User: The target is a VOC domain-containing protein, or possibly one domain of it. Its sequence: MTGRVVHFEIPAEDEERARNFYNAAFGWNIQPMPEMNYNIVMTTPSDDQGMPKEPGAINGGMFRREGELKTPIITLDVEDIDAALEKVGSLGGSTVEAKMAVGDMGFAAYFRDSEGNLMGLWQTAADSGG

The starting nanobody: QVQLVESGGGLVQAGGSLRLSCAASGFLFDVWRMEWYRQAPGKEREGVALIDTSGHGTRYADSVKGRFTISRDNAKNTVYLQMNSLKPEDTAVYYCNVARVAPYGGIAEYWGQGTQVTVSA

Folding the sequences together gives this model.
């Protein structure tokens, strides 16, 4: 429903160099996932589920820069990814990766907006019989 | 919609070769780690070969090292398994598995339907 920014992903050509840069410059805690060429980015002290403790802070990821993955990706929280993607399509955007299940945590998708920017969507899993 | 279509399986004599393909659509191919798994009759499904998102990081089961090669062609959205010096014990259904990291560090993954490989003595 809200379309709030809840996550980000940034590219890196040299992941170790980028991890060191953000740690030294801004105190980010970055944990690599080597087989995925990906890094979990905690910008602020976070709980054991990786959620920021400070209101308004967001955490992110860092991926290896390759192919079309050249710019930061902003991820928006929505209540219904399928509805959001339909709306994106009607407004001049397009679906890049349709709704995908992410374990039991929720769902993700990726789209291009009307300007061609690659953007993410997140839908938290329903907790109750909903 | 993510779609994975395996092909290239079949019947081959021991010592022969096959090349499996897994054609993918509906996602950004570059961000997905790719794996081949296999399941022989009466056995548990086992990992065979893995290729990371860059195409340079690979890992193989000990039973196939030196005989099988995984590769990916990001322009064609396809992952391959070149299988050389095949043995009867390589007989199995071979499955394509793809996985990526999603927001919050979660993992999204998909499986193909599988393709049969039969190696006769």
């Amino acid at each position: 429903m809200t379309g709030r920014v809840v996550h980000f992903e940034i590219p890196a050509e040299d992941e170790e160099r980028a991890r060191n840069f953000y740690n030294a410059a801004f105190g980010w805690n970055i944990q690599p996932m080597p087989e995925m060429n990906y890094n979990i980015v905690m910008t602020t002290p976070s709980d054991d589920q990786g959620m920021p403790k400070e209101p308004g802070a967001i955490n992110g990821g860092m991926f290896r820069r390759e192919g079309e993955l050249k710019t930061p990706i902003i991820t928006l929280d929505v209540e219904d990814i399928d509805a959001a993607l339909e709306k994106v399509g009607s407004l001049g955007g397009s679906t890049v990766e349709a709704k995908m299940a992410v374990g039991d945590m929720g769902f993700a998708a990726y789209f291009r907006d009307s300007e061609g920017n690659l953007m993410g969507l997140w839908q938290t899993a329903a907790d109750s019989g909903g | 919609q993510v779609q994975l279509v395996e092909s290239g399986g079949g019947l081959v004599q021991a010592g022969g070769s096959l090349r499996l393909s897994c054609a993918a659509s509906g996602f950004l191919f570059d961000v997905w780690r790719m794996e081949w798994y296999r399941q022989a009759p009466g056995k548990e499904r086992e990992g065979v070969a893995l290729i990371d998102t860059s195409g340079h990081g690979t890992r193989y089961a000990d039973s196939v090292k030196g005989r099988f090669t995984i590769s990916r062609d990001n322009a064609k959205n396809t992952v391959y398994l070149q299988m050389n010096s095949l043995k009867p014990e390589d007989t199995a259904v071979y499955y394509c598995n793809v996985a990526r990291v999603a927001p919050y560090g979660g993992i999204a993954e998909y499986w193909g339907q599988g393709t049969q490989v039969t190696v006769s003595a």

Where is the site?

Expert: It spans several target strands, nearby loops and a helical stretch at Glu35 and Met36. All structures and outcomes here are model predictions, plausible but untested by experiment. Numbering runs sequentially along each chain, and replacements always refer to the nanobody.

User: Take Pro103Lys + Tyr110Asp, in CDR3. The proline packs against target His7 and Trp122, the tyrosine against target Met100.

Expert: This design ranks lower than the start, with no reliable placement on the target. Both replacements put charge where rings made contact, so either could be responsible.

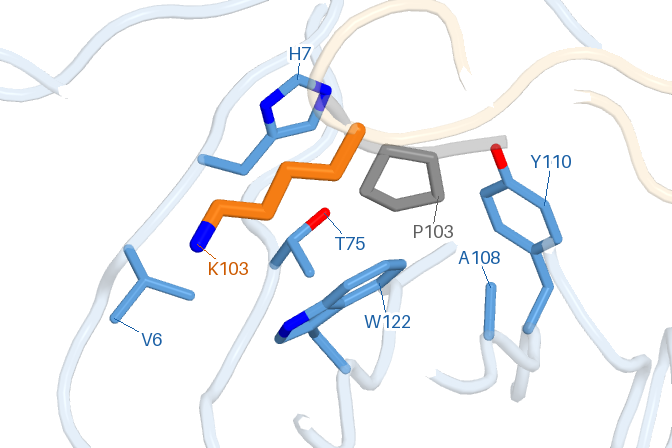
Pro103Lys near target His7 and Trp122, with the old side chain gray, the new one orange and target residues blue. Each close-up shows one of several predicted models, with close polar atoms joined by dashes; the description keeps to bonds found in a majority of the models.

User: What about Asp52Ser + Ile107Val? Asp52, in CDR2, grazes target Glu35 and Asn37; Ile107 shares a backbone hydrogen bond with target Gly103.

Expert: Computed binding goes down sharply, and the pose becomes uncertain. Valine could still make that backbone bond, so the contacts offer little explanation.

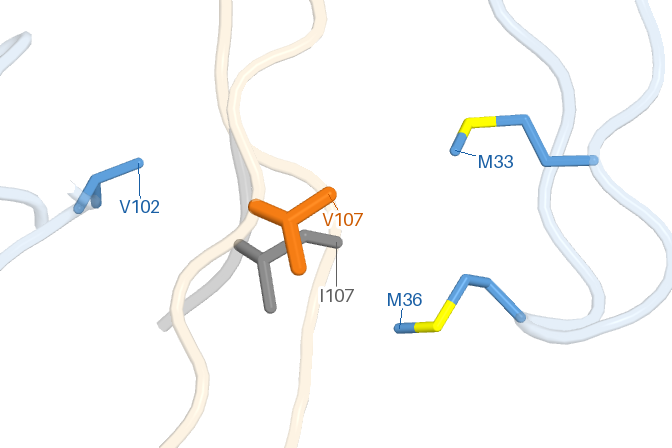
Ile107Val with target Met33, Met36 and Val102.

User: And Ala102Ile? The alanine rests on target Val102.

Expert: It is predicted to be very damaging, leaving no dependable pose. The space probably cannot hold a larger, branched side chain.

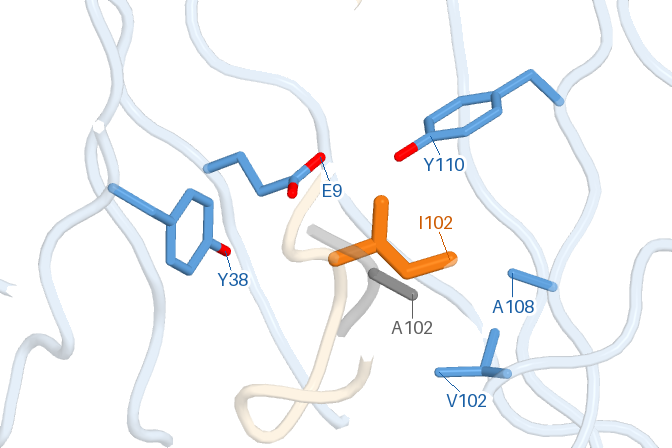
Ala102Ile with target Tyr38, Val102 and Tyr110.

User: Consider Arg100Asn + Gly106Asp. Arg100 forms salt bridges with target Glu9 and Glu97, packs on target Met100 and Tyr110, and hydrogen-bonds to that tyrosine. Gly106 brushes target Val102 and Met105.

Expert: The pair ranks far lower and cannot be placed confidently. Losing a positive charge while adding a negative one may suit this acidic patch poorly.

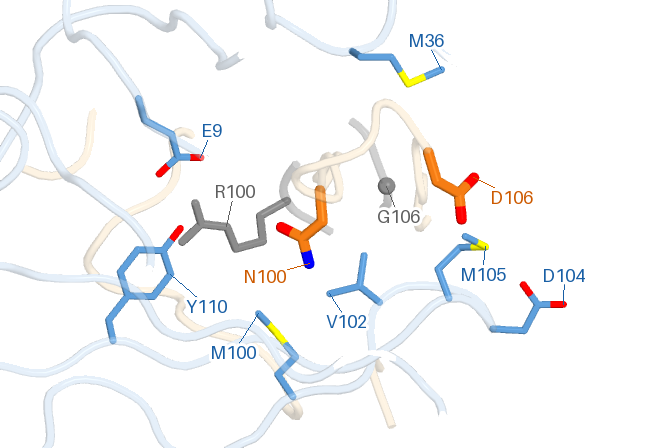
Arg100Asn + Gly106Asp with target Glu9, Met100 and Asp104.

User: How does Asp52Thr + Pro103Asp fare? These alter the light contact with target Glu35 and Asn37 and the packing on target His7 and Trp122.

Expert: They are predicted to impair binding severely, with no trustworthy pose. Aspartate may be a poor neighbor for the tryptophan, though the threonine could contribute too.

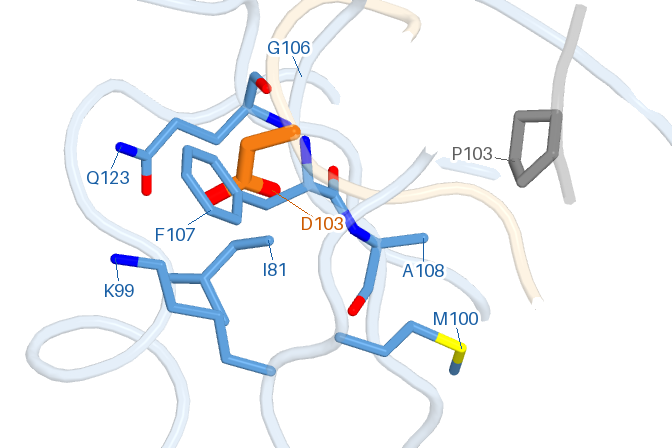
Pro103Asp overlaid on the earlier pose, with target Met100, Phe107 and Ala108.

User: What does Tyr110Thr do, where the ring lies on target Met100?

Expert: Computed binding goes down, and threonine makes no stable target contact. Nanobody Thr53 gains target Glu66 and nanobody Ile107 gains target Met36, but nanobody Leu28 loses target Leu118 and nanobody Trp32 loses target Glu97. Threonine is probably too short to replace the ring.

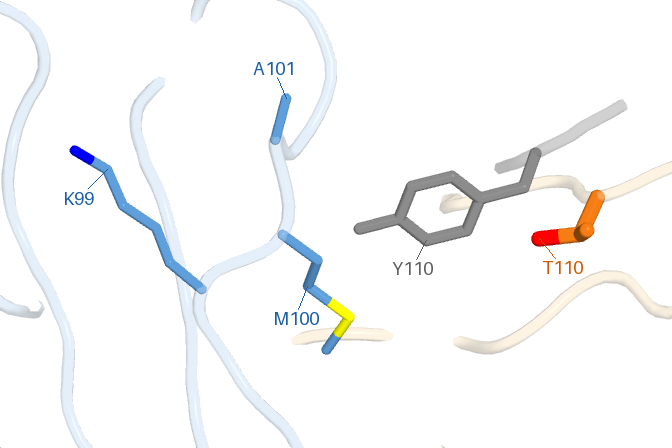
Tyr110Thr with target Lys99, Met100 and Ala101.

User: Ala108 also touches target Met100. What about Ala108Lys?

Expert: That ranks much lower, without a credible pose. A long, charged side chain likely fits badly against the methionine.

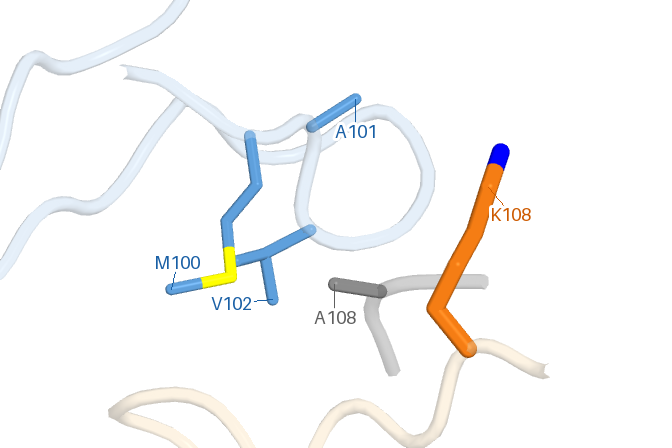
Ala108Lys with target Met100, Ala101 and Val102.

User: And Phe27Arg + Val101Asp? Phe27, in CDR1, packs on target Glu97; Val101 nestles among target Met33, Met36 and Tyr38.

Expert: Together they are predicted to be highly damaging, and the placement is unresolved. Burying aspartate in a hydrophobic cluster is a plausible cause, but neither replacement is isolated.

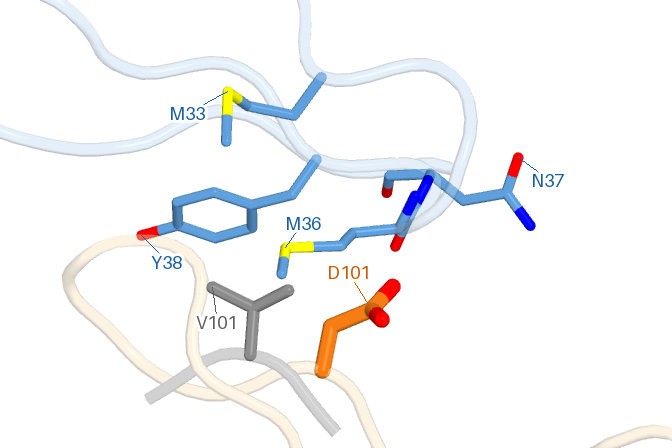
Val101Asp with target Met33, Met36 and Tyr38.

User: Take Asp30Phe. The aspartate only skims target Glu66, Gly67 and Glu68.

Expert: It is predicted to be tolerated, ranking about level, so the start remains the working design. Phenylalanine packs on target Glu66 and Leu69, and nanobody Asp52 settles against target Asn37. Extra contact at this edge apparently adds little.

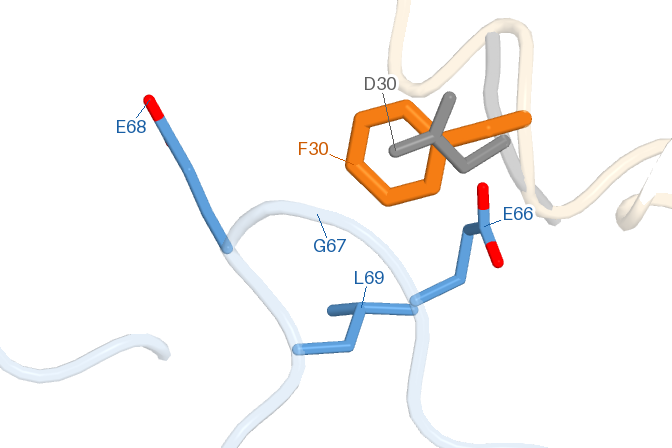
Asp30Phe with target Glu66, Glu68 and Leu69.

User: What happens with Arg100Val, at the salt bridges to target Glu9 and Glu97?

Expert: Computed binding falls steeply, and no convincing pose emerges. Valine lacks both the reach and the charge those glutamates seem to need.

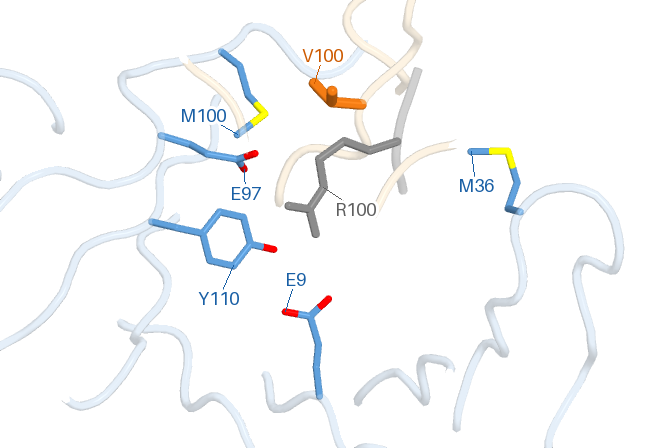
Arg100Val overlaid on the earlier pose, with target Glu9, Glu97 and Tyr110.

User: Consider Tyr104Glu + Ala108Val. Tyr104 packs on target His7, Met51, Met105 and Trp122, with a backbone hydrogen bond to the histidine. Ala108 meets target Met100.

Expert: This design ranks far lower, its position uncertain. Glutamate probably suits that largely nonpolar pocket poorly, and valine may add crowding.

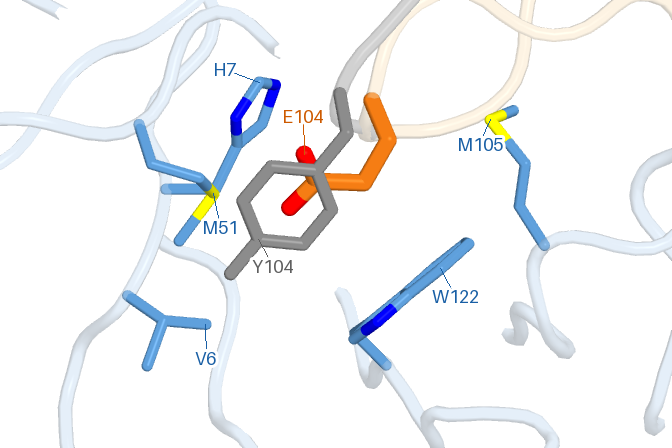
Tyr104Glu with target His7, Met51, Met105 and Trp122.

User: How about Leu28Gln? Leucine packs on target Val96, Glu97 and Leu118, and its backbone hydrogen-bonds to the glutamate.

Expert: It is predicted to impair binding greatly, with no reliable pose. Glutamine could keep the backbone bond, so lost hydrophobic packing is the likelier cause.

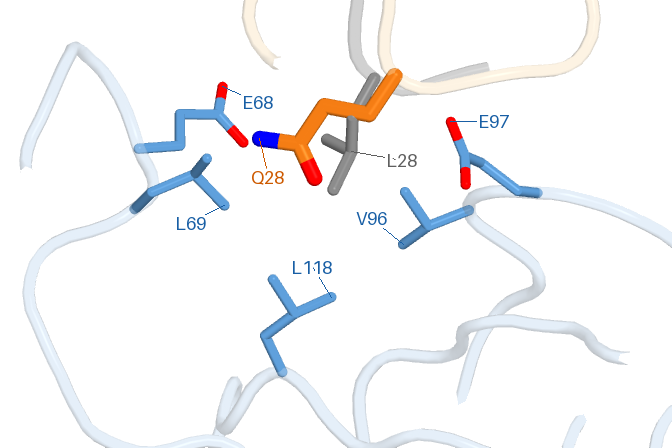
Leu28Gln overlaid on the earlier pose, with target Val96, Glu97 and Leu118.

User: And Phe27Val, at the ring lying against target Glu97?

Expert: This is predicted to be advantageous and becomes the working design. Valine hardly reaches the glutamate, so the contacts don't explain the gain; perhaps a smaller residue lets CDR1 settle more easily.

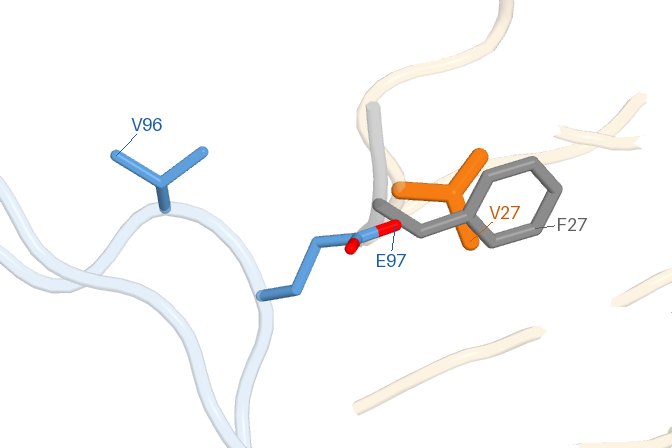
Phe27Val with target Val96 and Glu97.

User: On that background, what about Ala102Gly + Pro103Leu? The alanine touches target Val102, the proline target His7 and Trp122.

Expert: The pair ranks lower. Glycine nearly loses target Val102, while leucine keeps proline's partners and adds target Thr75. Nanobody Leu28 gains target Tyr110, but nanobody Tyr104 loses its packing and backbone bond with target His7. Either replacement might loosen the loop's shape.

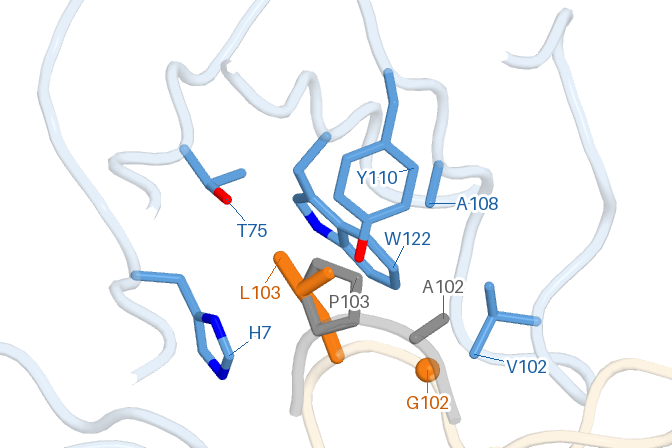
Ala102Gly + Pro103Leu with target His7, Thr75, Val102 and Trp122.

User: Take Val101Trp + Tyr104Asp. Val101 sits among target Met33, Met36 and Tyr38. Tyr104 keeps its pocket contacts and now also hydrogen-bonds to the backbone of target Val6.

Expert: Computed binding drops heavily, and the nanobody has no dependable placement. Tryptophan may overfill one hydrophobic site while aspartate leaves the other unfilled.

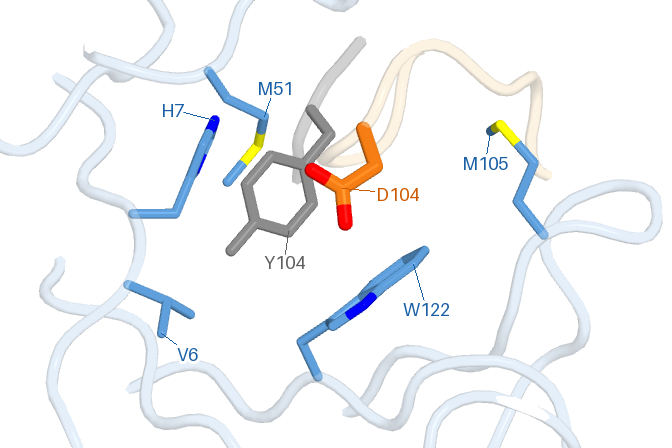
Tyr104Asp with target Val6, His7, Met105 and Trp122.

User: What about Asp52Leu + Arg100Thr? Here Asp52 packs on and hydrogen-bonds to target Asn37, while Arg100 holds target Glu97, Met100 and Tyr110.

Expert: They are predicted to be very damaging. Neither new residue keeps a steady contact, and the pose shifts. Nanobody Phe29 and Pro103 find new packing, but nanobody Leu28 and Trp32 lose their hydrogen bonds to target Glu97. Losing arginine could suffice, judging by Arg100Val.

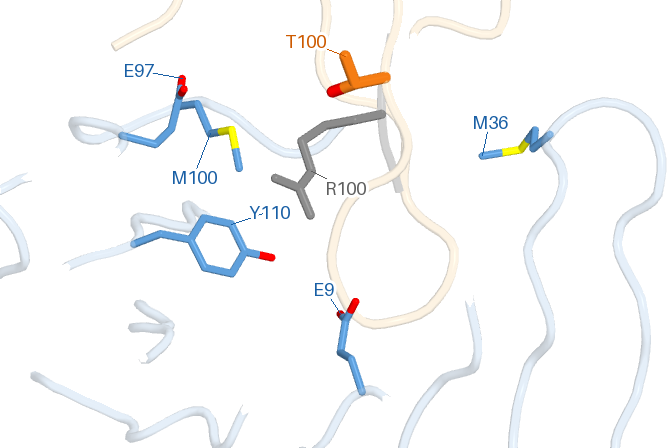
Arg100Thr with target Glu9, Glu97, Met100 and Tyr110.

User: And Asp30Gln + Tyr110Phe? Asp30 now packs on target Glu66, and nanobody Tyr110 on target Met100.

Expert: These are predicted to improve binding, and both join the working design. Glutamine packs on target Leu69, and phenylalanine keeps target Met100. Nanobody Thr53 gains backbone hydrogen bonds to target Asn37 and Arg64, though nanobody Arg59 loses its salt bridge to target Glu35. The ring seems sufficient without its hydroxyl, but neither replacement can be credited alone.

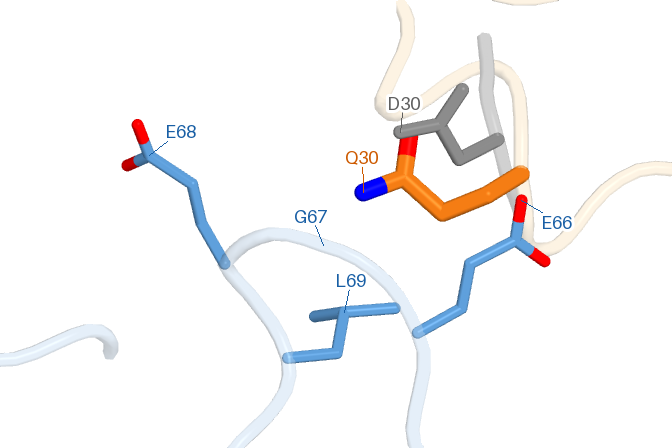
Asp30Gln with target Glu66, Glu68 and Leu69.

User: How does Arg100Trp fare? Here arginine bridges target Glu9 and Glu97 and contacts target Met100 and Tyr110.

Expert: It ranks far lower. Tryptophan retains only target Met100. Nanobody Leu28 gains target Tyr110, but nanobody Trp32 loses target Glu97 and nanobody Gln30 loses target Leu69. Bulk apparently cannot substitute for arginine's charge and hydrogen bonding.

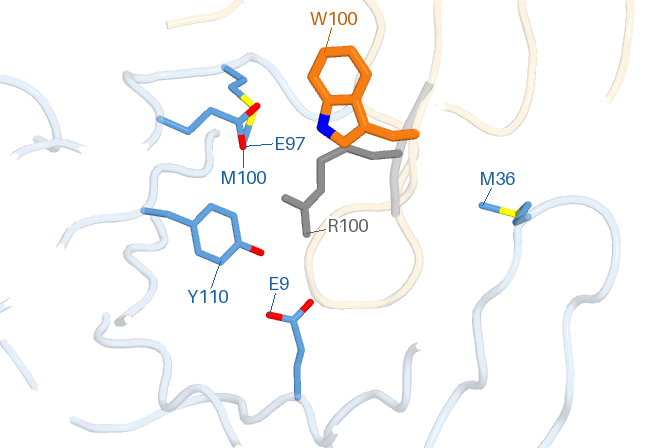
Arg100Trp with target Glu9, Glu97, Met100 and Tyr110.

User: Which design comes out best overall?

Expert: The one carrying Phe27Val + Asp30Gln + Tyr110Phe. It ranks far higher than the start, with a moderately confident predicted interface. Its sequence: QVQLVESGGGLVQAGGSLRLSCAASGVLFQVWRMEWYRQAPGKEREGVALIDTSGHGTRYADSVKGRFTISRDNAKNTVYLQMNSLKPEDTAVYYCNVARVAPYGGIAEFWGQGTQVTVSA

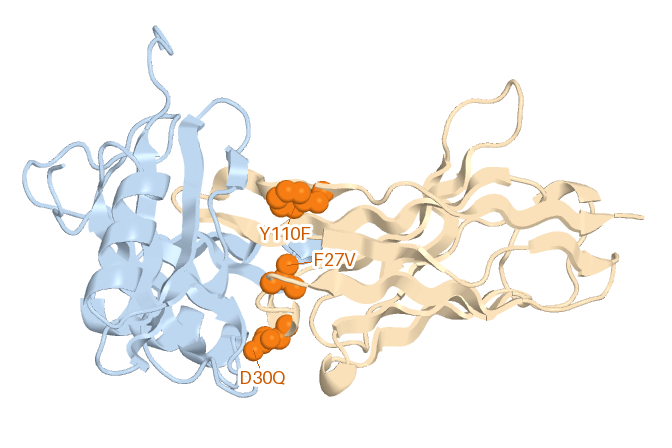
The final complex, target pale blue and nanobody pale orange, with side chains that differ from the start as orange spheres.

User: What does this target want from a binder?

Expert: The predictions favor arginine at nanobody position 100, facing target Glu9 and Glu97, and a hydrophobic leucine at 28, against target Val96 and Leu118. They favor small residues at nanobody 102 and 108, and an aromatic ring at 110 against target Met100. Nanobody Val101, Pro103 and Tyr104 also appear to carry the interface, packing among the target's methionines and rings, although they change only in paired replacements.

There is more freedom in the nanobody at 27, where valine outranks phenylalanine, and at 30, which accepts phenylalanine or, alongside Tyr110Phe, glutamine. The predictions argue against removing Arg100, enlarging the CDR3 alanines, or putting charged or polar side chains into the hydrophobic contacts.